Designing a minibinder against YbeY, one change at a time

The target is the endoribonuclease YbeY from bacteria, and this is the stretch of it used here: MKIWIRNRQKHIPLNLRKIRKAAQRILTELGLLEAELSLLFVDDLQIQALNRRYLHRDKPTNVLAFPMRKGEFSTLHVQLLGDLVISVETAKRQSNRFGLDEMGMIILLMVHGVLHLIGYEHEGIKKGAQEMAIKQKELFKRVKSVLEQI
The binder is a 66-residue minibinder, and it begins as this parent sequence: MTKEDKEFAELIREIKEYAKENGFGKLSASFLKNLVIIFYMFFPDESVEKLAERVKKKLEELRASQ

The two are predicted to dock like this:
Amino acid sequence: MKIWIRNRQKHIPLNLRKIRKAAQRILTELGLLEAELSLLFVDDLQIQALNRRYLHRDKPTNVLAFPMRKGEFSTLHVQLLGDLVISVETAKRQSNRFGLDEMGMIILLMVHGVLHLIGYEHEGIKKGAQEMAIKQKELFKRVKSVLEQI
Amino acid sequence: MTKEDKEFAELIREIKEYAKENGFGKLSASFLKNLVIIFYMFFPDESVEKLAERVKKKLEELRASQ
């Protein structure tokens, strides 16, 4: 598995080593051992600009997902899941509401984003919002538990 | 259109032409666009020409890993 990480914001310090380990665990728990994932950490202004420029969507967003598996008629698509863009400022604001520290909130957003990238709402097995929330909770709990032992 | 918008459009056009000419014609326009977005966002200080070379190299790497 390959995990690309870039931090483009300076407002909030990030533990990129722990973020990488969380991403590795997320993919392992999903059985995606050969996958490639791209992670970009930004501020609110940057994510708003990216959302407007590339998705032609207005706000509001804490995570952008650019999936690579849609419309796949070639095995070339199987390895590269896509790109996740996460606002660290949004994660910080949401952490207080969820009773999580900032790293916990970032992990939760990463879990959420990966589930979107693999098409929990768009695969042939229609995953409703409730089913995605259950999977997200289970996966977050397992990933957090493993990272706390390390 | 901003300078960045024109640069992105140029990069997309070059990658689409490369894909058509080099046996990547089965890849969707959406796939190519999202691949270009990854590299454009990850290397913000690189020229369109350098970014194009990175994207082309990535396409060849993905094919070779089959």
Everything I say about structure and binding comes from computed predictions, sensible guesses at best, and none of it has been measured.

Step 1 is F42→W, a single change in the binder's second helix. In the parent sequence the model has no trustworthy placement for the binder, so we can't say what F42 touches. The variant scores below the parent, which stays as it is. W42 has no reliable placement either, so the contacts can't explain the result. Tryptophan's extra bulk is one possibility.

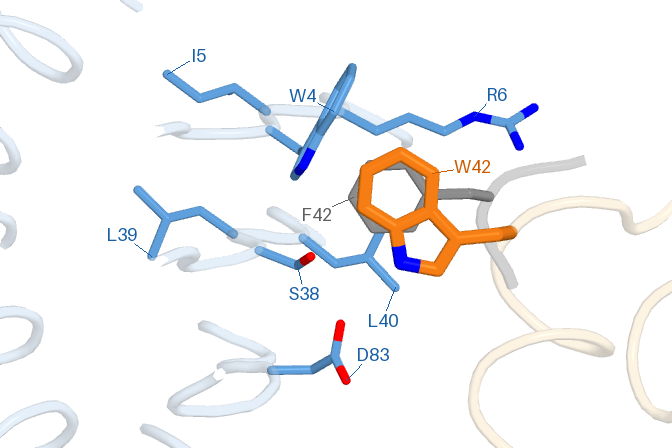
F42→W on the binder, with the old side chain in gray, the new one in orange, and target residues including W4, I5, R6 and L40 in blue. Here and below, any dashes link polar atoms that lie close in one sampled model; the text follows the consensus of the predictions, so the two can differ.

Step 2 makes three changes to the parent sequence: L27→F in the loop before helix 2, and F31→I plus K33→R within that helix. Again, there are no dependable contacts to read for the old residues. Together the changes are predicted to improve binding, and all three are carried forward. Now the model commits to a pose. F27 sits against the target's L76 and V78, I31 lies on M68, R69 and K70, and the side chain of R33 hydrogen-bonds to the backbone of Y54 while resting on that residue. A plausible reason is that the two hydrophobic residues find greasy surface and the arginine finds a polar partner, though we can't divide the credit.

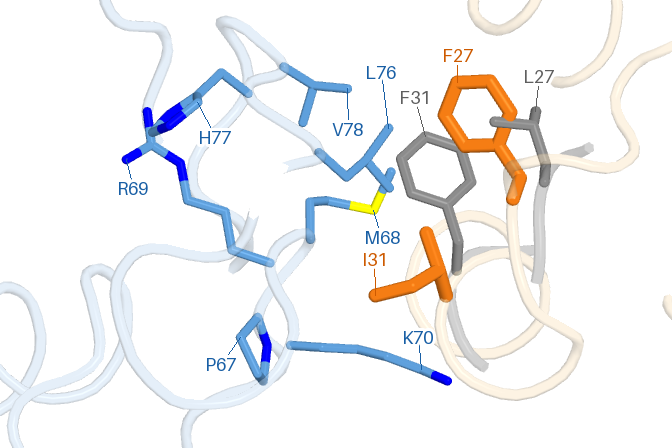
L27→F and F31→I on the binder, beside target residues M68, R69, K70, L76 and V78.

Step 3 combines E4→S, S28→K and F43→I. In the parent sequence, E4 in helix 1 forms a salt bridge with the target's R53, S28 has no lasting contact, and F43 only grazes W4. The trio is predicted to destabilize the complex severely, so the parent stays. The confident pose is gone, and with it any view of new contacts. Serine has no charge to offer R53, but with three changes at once we can't say whether that is what matters.

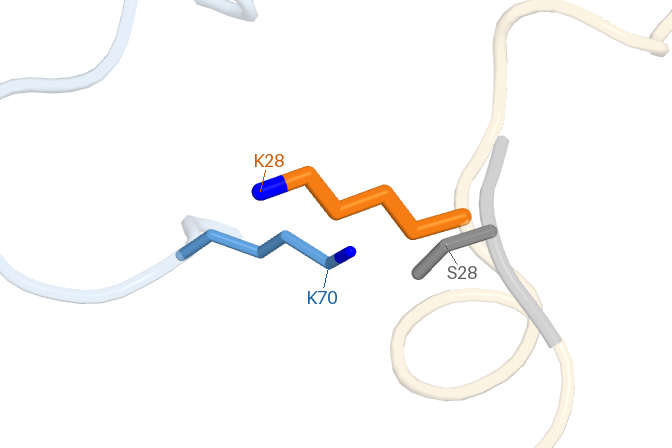
S28→K on the binder, laid onto the earlier design's pose, with the target's K70.

Step 4 pairs F8→L in helix 1 with I31→F in helix 2. F8 rests on the target's Y54, and I31 covers M68, R69 and K70. The pair underperforms the parent in silico by a wide margin and is dropped. Neither new residue has a placement we can trust. Leucine lacks the aromatic ring that F8 lays against Y54, which may contribute, but the effect of F31 is tangled up with it.

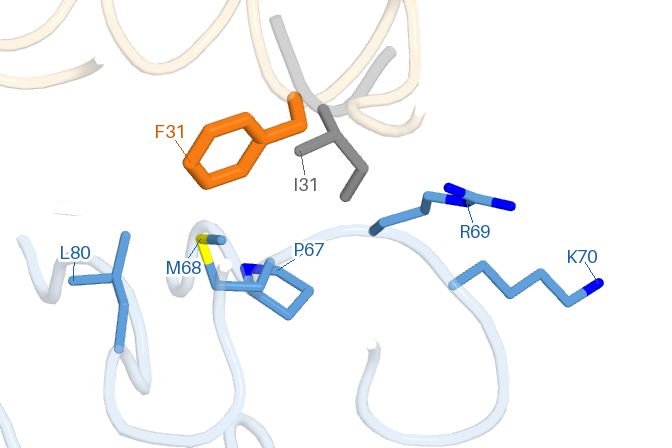
I31→F on the binder, near target residues P67, M68, R69, K70 and L80.

Step 5 is D5→P + I37→V. D5, in helix 1, makes a salt bridge with the target's R53, while I37, in helix 2, nestles against Y54 and F66. This double change is predicted to impair binding badly, and the parent sequence stands. The pose is lost once more. Proline can't replace the negative charge facing R53, a likely part of the cost, and valine is a little smaller than isoleucine. Which of them weighs more, this step can't tell us.

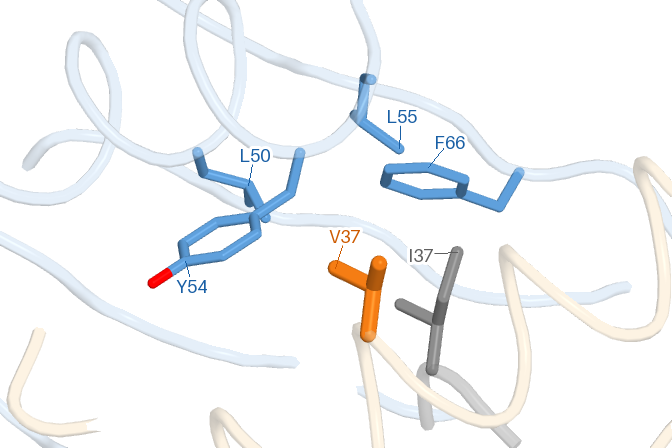
I37→V on the binder, with target residues L50, Y54, L55 and F66.

Step 6 tries S28→P, N34→D and Q66→D. S28 still has no steady partner. N34 lies on the target's F66, and its side chain hydrogen-bonds to the backbone of P67. Q66, near the binder's end, uses its side chain to hydrogen-bond to the backbone of H77. The three together score far below the parent, which we keep. No reliable contacts remain. Aspartate is close to asparagine in size but carries a negative charge, so the amide at 34 may be what suits P67. The other two changes blur that reading.

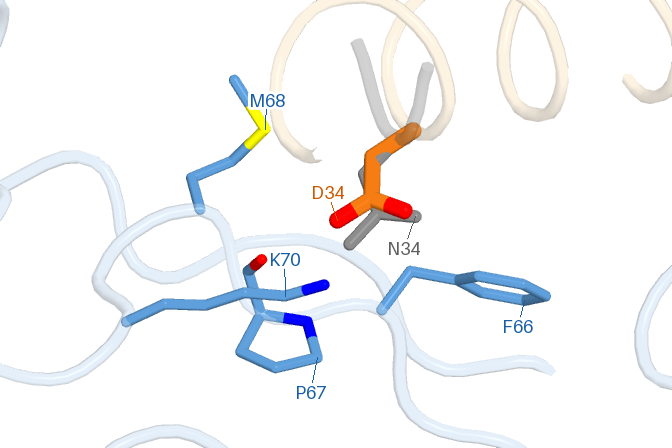
N34→D on the binder, with target residues F66, P67, M68 and K70.

Step 7 returns to position 34 with N34→V and adds F42→M. N34 has the contacts just described, and F42, now that we can see it, packs against W4, I5 and R6 of the target. The outcome is a large predicted loss of binding, and neither change is kept. The model can't place the variant with confidence. Valine has no polar group to make N34's hydrogen bond, and methionine has no aromatic ring to set against W4. Either could hurt, and we can't separate them.

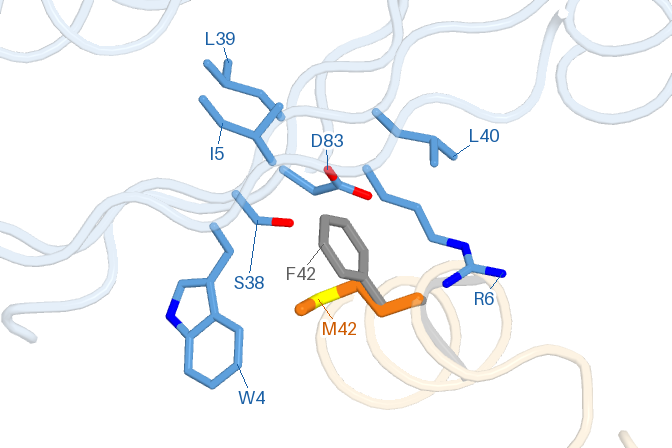
F42→M on the binder, laid onto the earlier design's pose, with target residues W4, I5, R6 and L40.

Step 8 is E4→I + P44→K. E4 pairs with the target's R53 through opposite charges, and P44, in the loop after helix 2, sits on R6. The variant is predicted to destabilize the complex strongly, so the parent sequence is unchanged. Its contacts can't be read. Lysine at 44 would bring a positive charge towards an arginine, and repulsion there is a reasonable suspicion, although the change at E4 came with it.

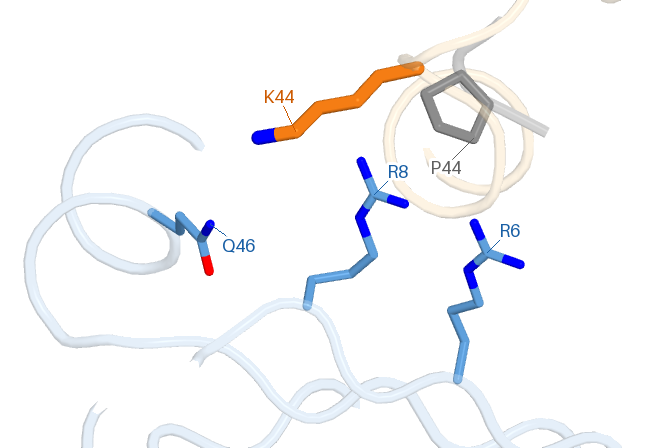
P44→K on the binder, with target residues R6, R8 and Q46.

Step 9 is a single change, Y40→H, in helix 2. Y40 makes only slight contact with the target's Y54. The histidine variant outperforms the parent in silico by a wide margin and becomes the new parent sequence. H40 both hydrogen-bonds to Y54 and stacks its bulk against it. Elsewhere, E4 now packs on R53, R33 gives up its packing on Y54, and the binder's K58 no longer sits near the like charge of the target's K2. Histidine is aromatic and polar at once, which probably lets it meet a tyrosine in both ways.

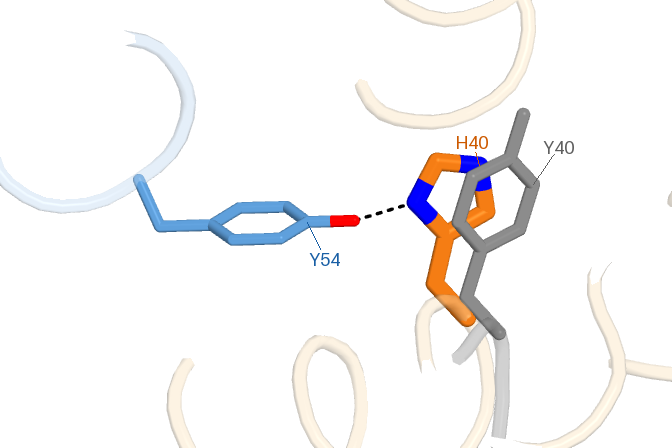
Y40→H on the binder, facing the target's Y54.

Step 10 is D5→S, alone this time. D5 holds its salt bridge to R53. On its own, the change is predicted to impair binding severely, and the parent stays. The confident pose disappears. Serine is polar but uncharged, so the likeliest reading is that R53 wants a negative charge from this position.

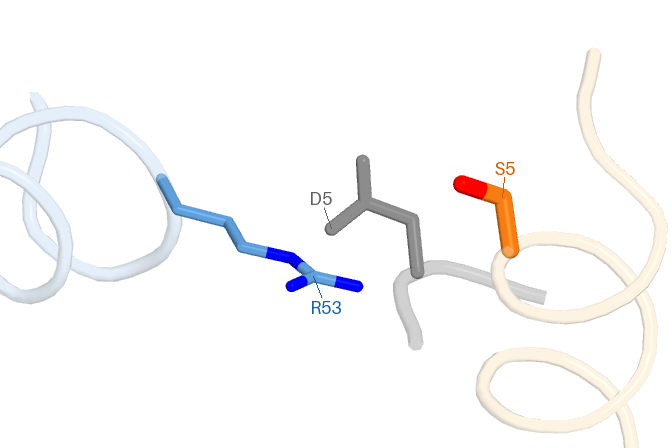
D5→S on the binder, opposite the target's R53.

Step 11 brings F27→L, I31→F and F43→M. F27 packs on L76 and V78, I31 on M68, R69 and K70, and F43 just brushes R6. The combination scores below the parent, a plain loss, and is set aside. Here the pose survives, so we can look. L27 has only a faint contact with F73, F31 keeps M68 but leaves R69 and K70, and M43 still just brushes R6. I38 gains M68 and F42 gains L40, while L62 loses V78. The weaker hold at 27 is a fair suspect, since leucine is smaller than phenylalanine and has no ring.

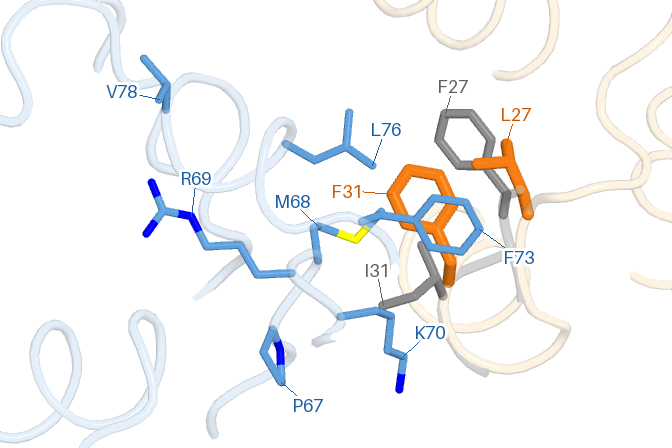
F27→L and I31→F on the binder, with target residues M68, R69, K70, F73, L76 and V78.

Step 12 is S30→T + R33→E + N34→E. S30 has a marginal contact with the target's K70. R33 and N34 each use their side chains to hydrogen-bond to the target's backbone, at Y54 and P67 respectively, and N34 also packs on F66. The model predicts a far weaker complex, and the parent sequence holds. No contact can be assigned to the new residues. Swapping arginine's positive charge for a negative one, and asparagine's amide for a longer acid, probably disturbs both hydrogen bonds, though the blame can't be shared out.

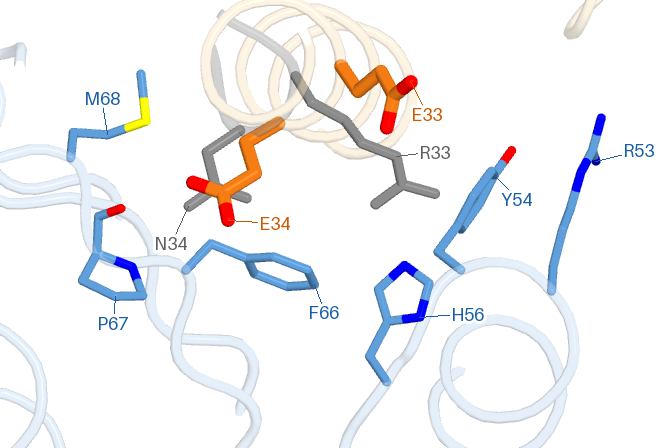
R33→E and N34→E on the binder, with target residues R53, Y54, F66, P67 and M68.

Step 13 tests I31→F again, now with I38→G, both in helix 2. I31 has its patch of M68, R69 and K70, and I38 packs on G82 and D83. The pair is predicted to stabilize the complex, a plain gain, and both changes go into the new parent sequence. F31 now lies against M68 and H77, while G38 hardly meets D83. Around them, N34 reaches M68, M41 reaches D83, and L62 trades V78 for L80; F27 also lets go of V78. An aromatic ring suits the mixed surface of methionine and histidine, but the glycine may matter just as much.

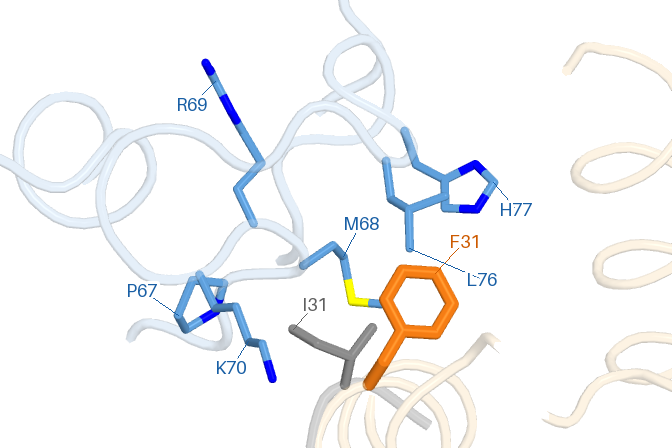
I31→F on the binder, with target residues M68, R69, K70, L76 and H77.

Step 14 joins E4→P to R54→K in helix 3. E4 packs on R53, and R54 has no steady contact with the target. The variant scores level with the parent, so nothing is carried forward. P4 still packs on R53, and K54 is as detached as R54 was. Lysine keeps arginine's positive charge, so a quiet result there is unsurprising.

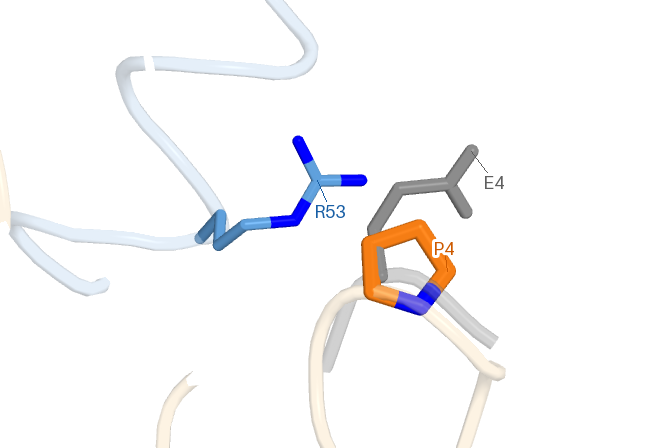
E4→P on the binder, beside the target's R53.

Step 15 is M41→I in helix 2. M41 is the busiest residue we have met: its side chain packs among L40, L50, Y54, F66, D83 and V85, and its backbone hydrogen-bonds to R8. The isoleucine variant underperforms the parent in silico, and M41 stays. I41 keeps L40, L50, Y54 and F66 but loses D83, V85 and the bond to R8. H40 also stops packing on Y54, while Q66 picks up L76. Isoleucine is hydrophobic too, but shorter and branched, so it probably fills this pocket less well.

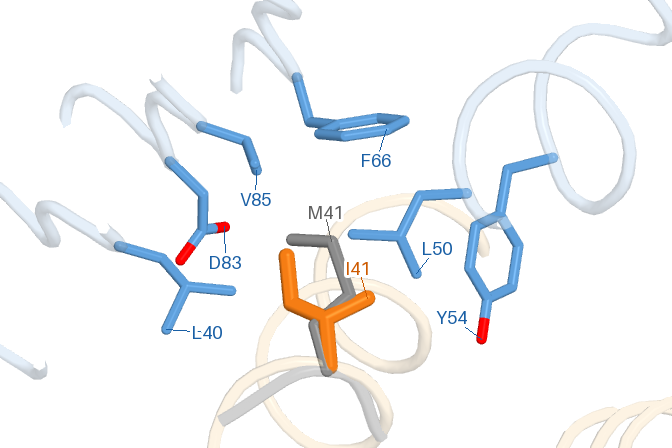
M41→I on the binder, with target residues L40, L50, Y54, F66, D83 and V85.

Step 16 is E4→P by itself. E4 again packs on R53. The prediction barely moves, and the parent sequence is kept. P4 packs on R53 as well, so contact here seems to survive without the charge, perhaps because D5 next door supplies one.

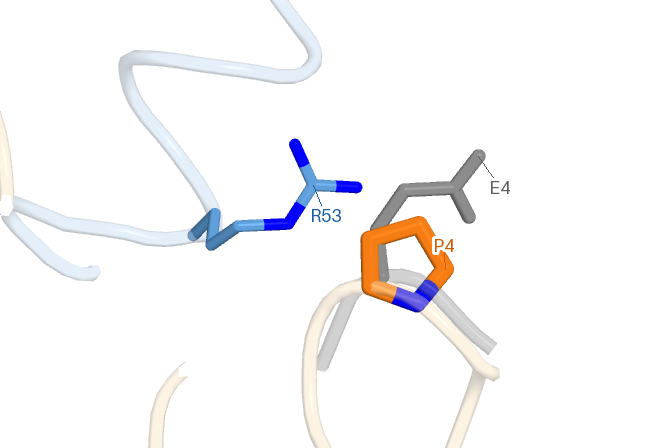
E4→P on the binder, with the target's R53.

The best design overall is therefore the one from step 13, predicted to bind far better than the starting sequence: MTKEDKEFAELIREIKEYAKENGFGKFSASFLRNLVIGFHMFFPDESVEKLAERVKKKLEELRASQ
Position 31 has gone from phenylalanine to isoleucine and back, so the net changes are L27→F, K33→R, I38→G and Y40→H.

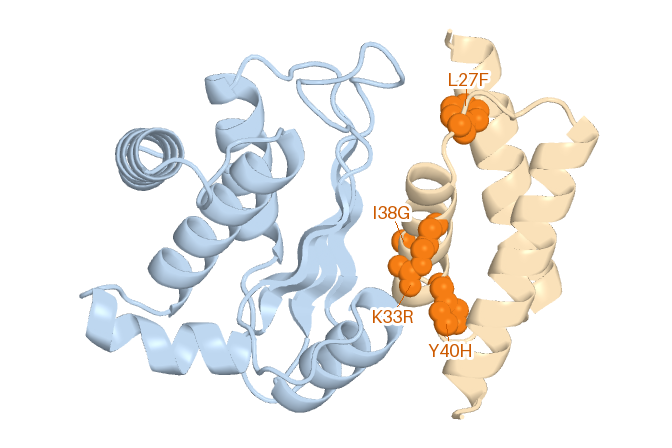
The whole final complex, target in pale blue and binder in pale orange, with the side chains that differ from the start as orange spheres.

So what does this target seem to want from a binder? The predictions favor a negative charge at position 5 for the target's R53; serine alone there is costly, whereas position 4 tolerates proline. Around Y54 they favor histidine at 40, with F8 and I37 adding hydrophobic contact. Arginine at 33 and asparagine at 34 suit the exposed backbone of Y54 and P67, and acids at either place are best avoided, although those were only tried in combinations.

In the middle of helix 2, keep a long, flexible methionine at 41 for the pocket lined by L40, L50, F66 and V85. Keep phenylalanine at 42 against W4, I5 and R6, since tryptophan and methionine both appear in losing variants. At 27, phenylalanine looks better than leucine. At 31 the answer depends on the surroundings: phenylalanine sits in two losing combinations and one winning one, where it meets M68 and H77 alongside glycine at 38. Finally, be wary of adding positive charge at 44, close to R6 and R8, and expect K58, which pairs with E36, and L62, which packs on L80, to be worth keeping, though neither has been tested here.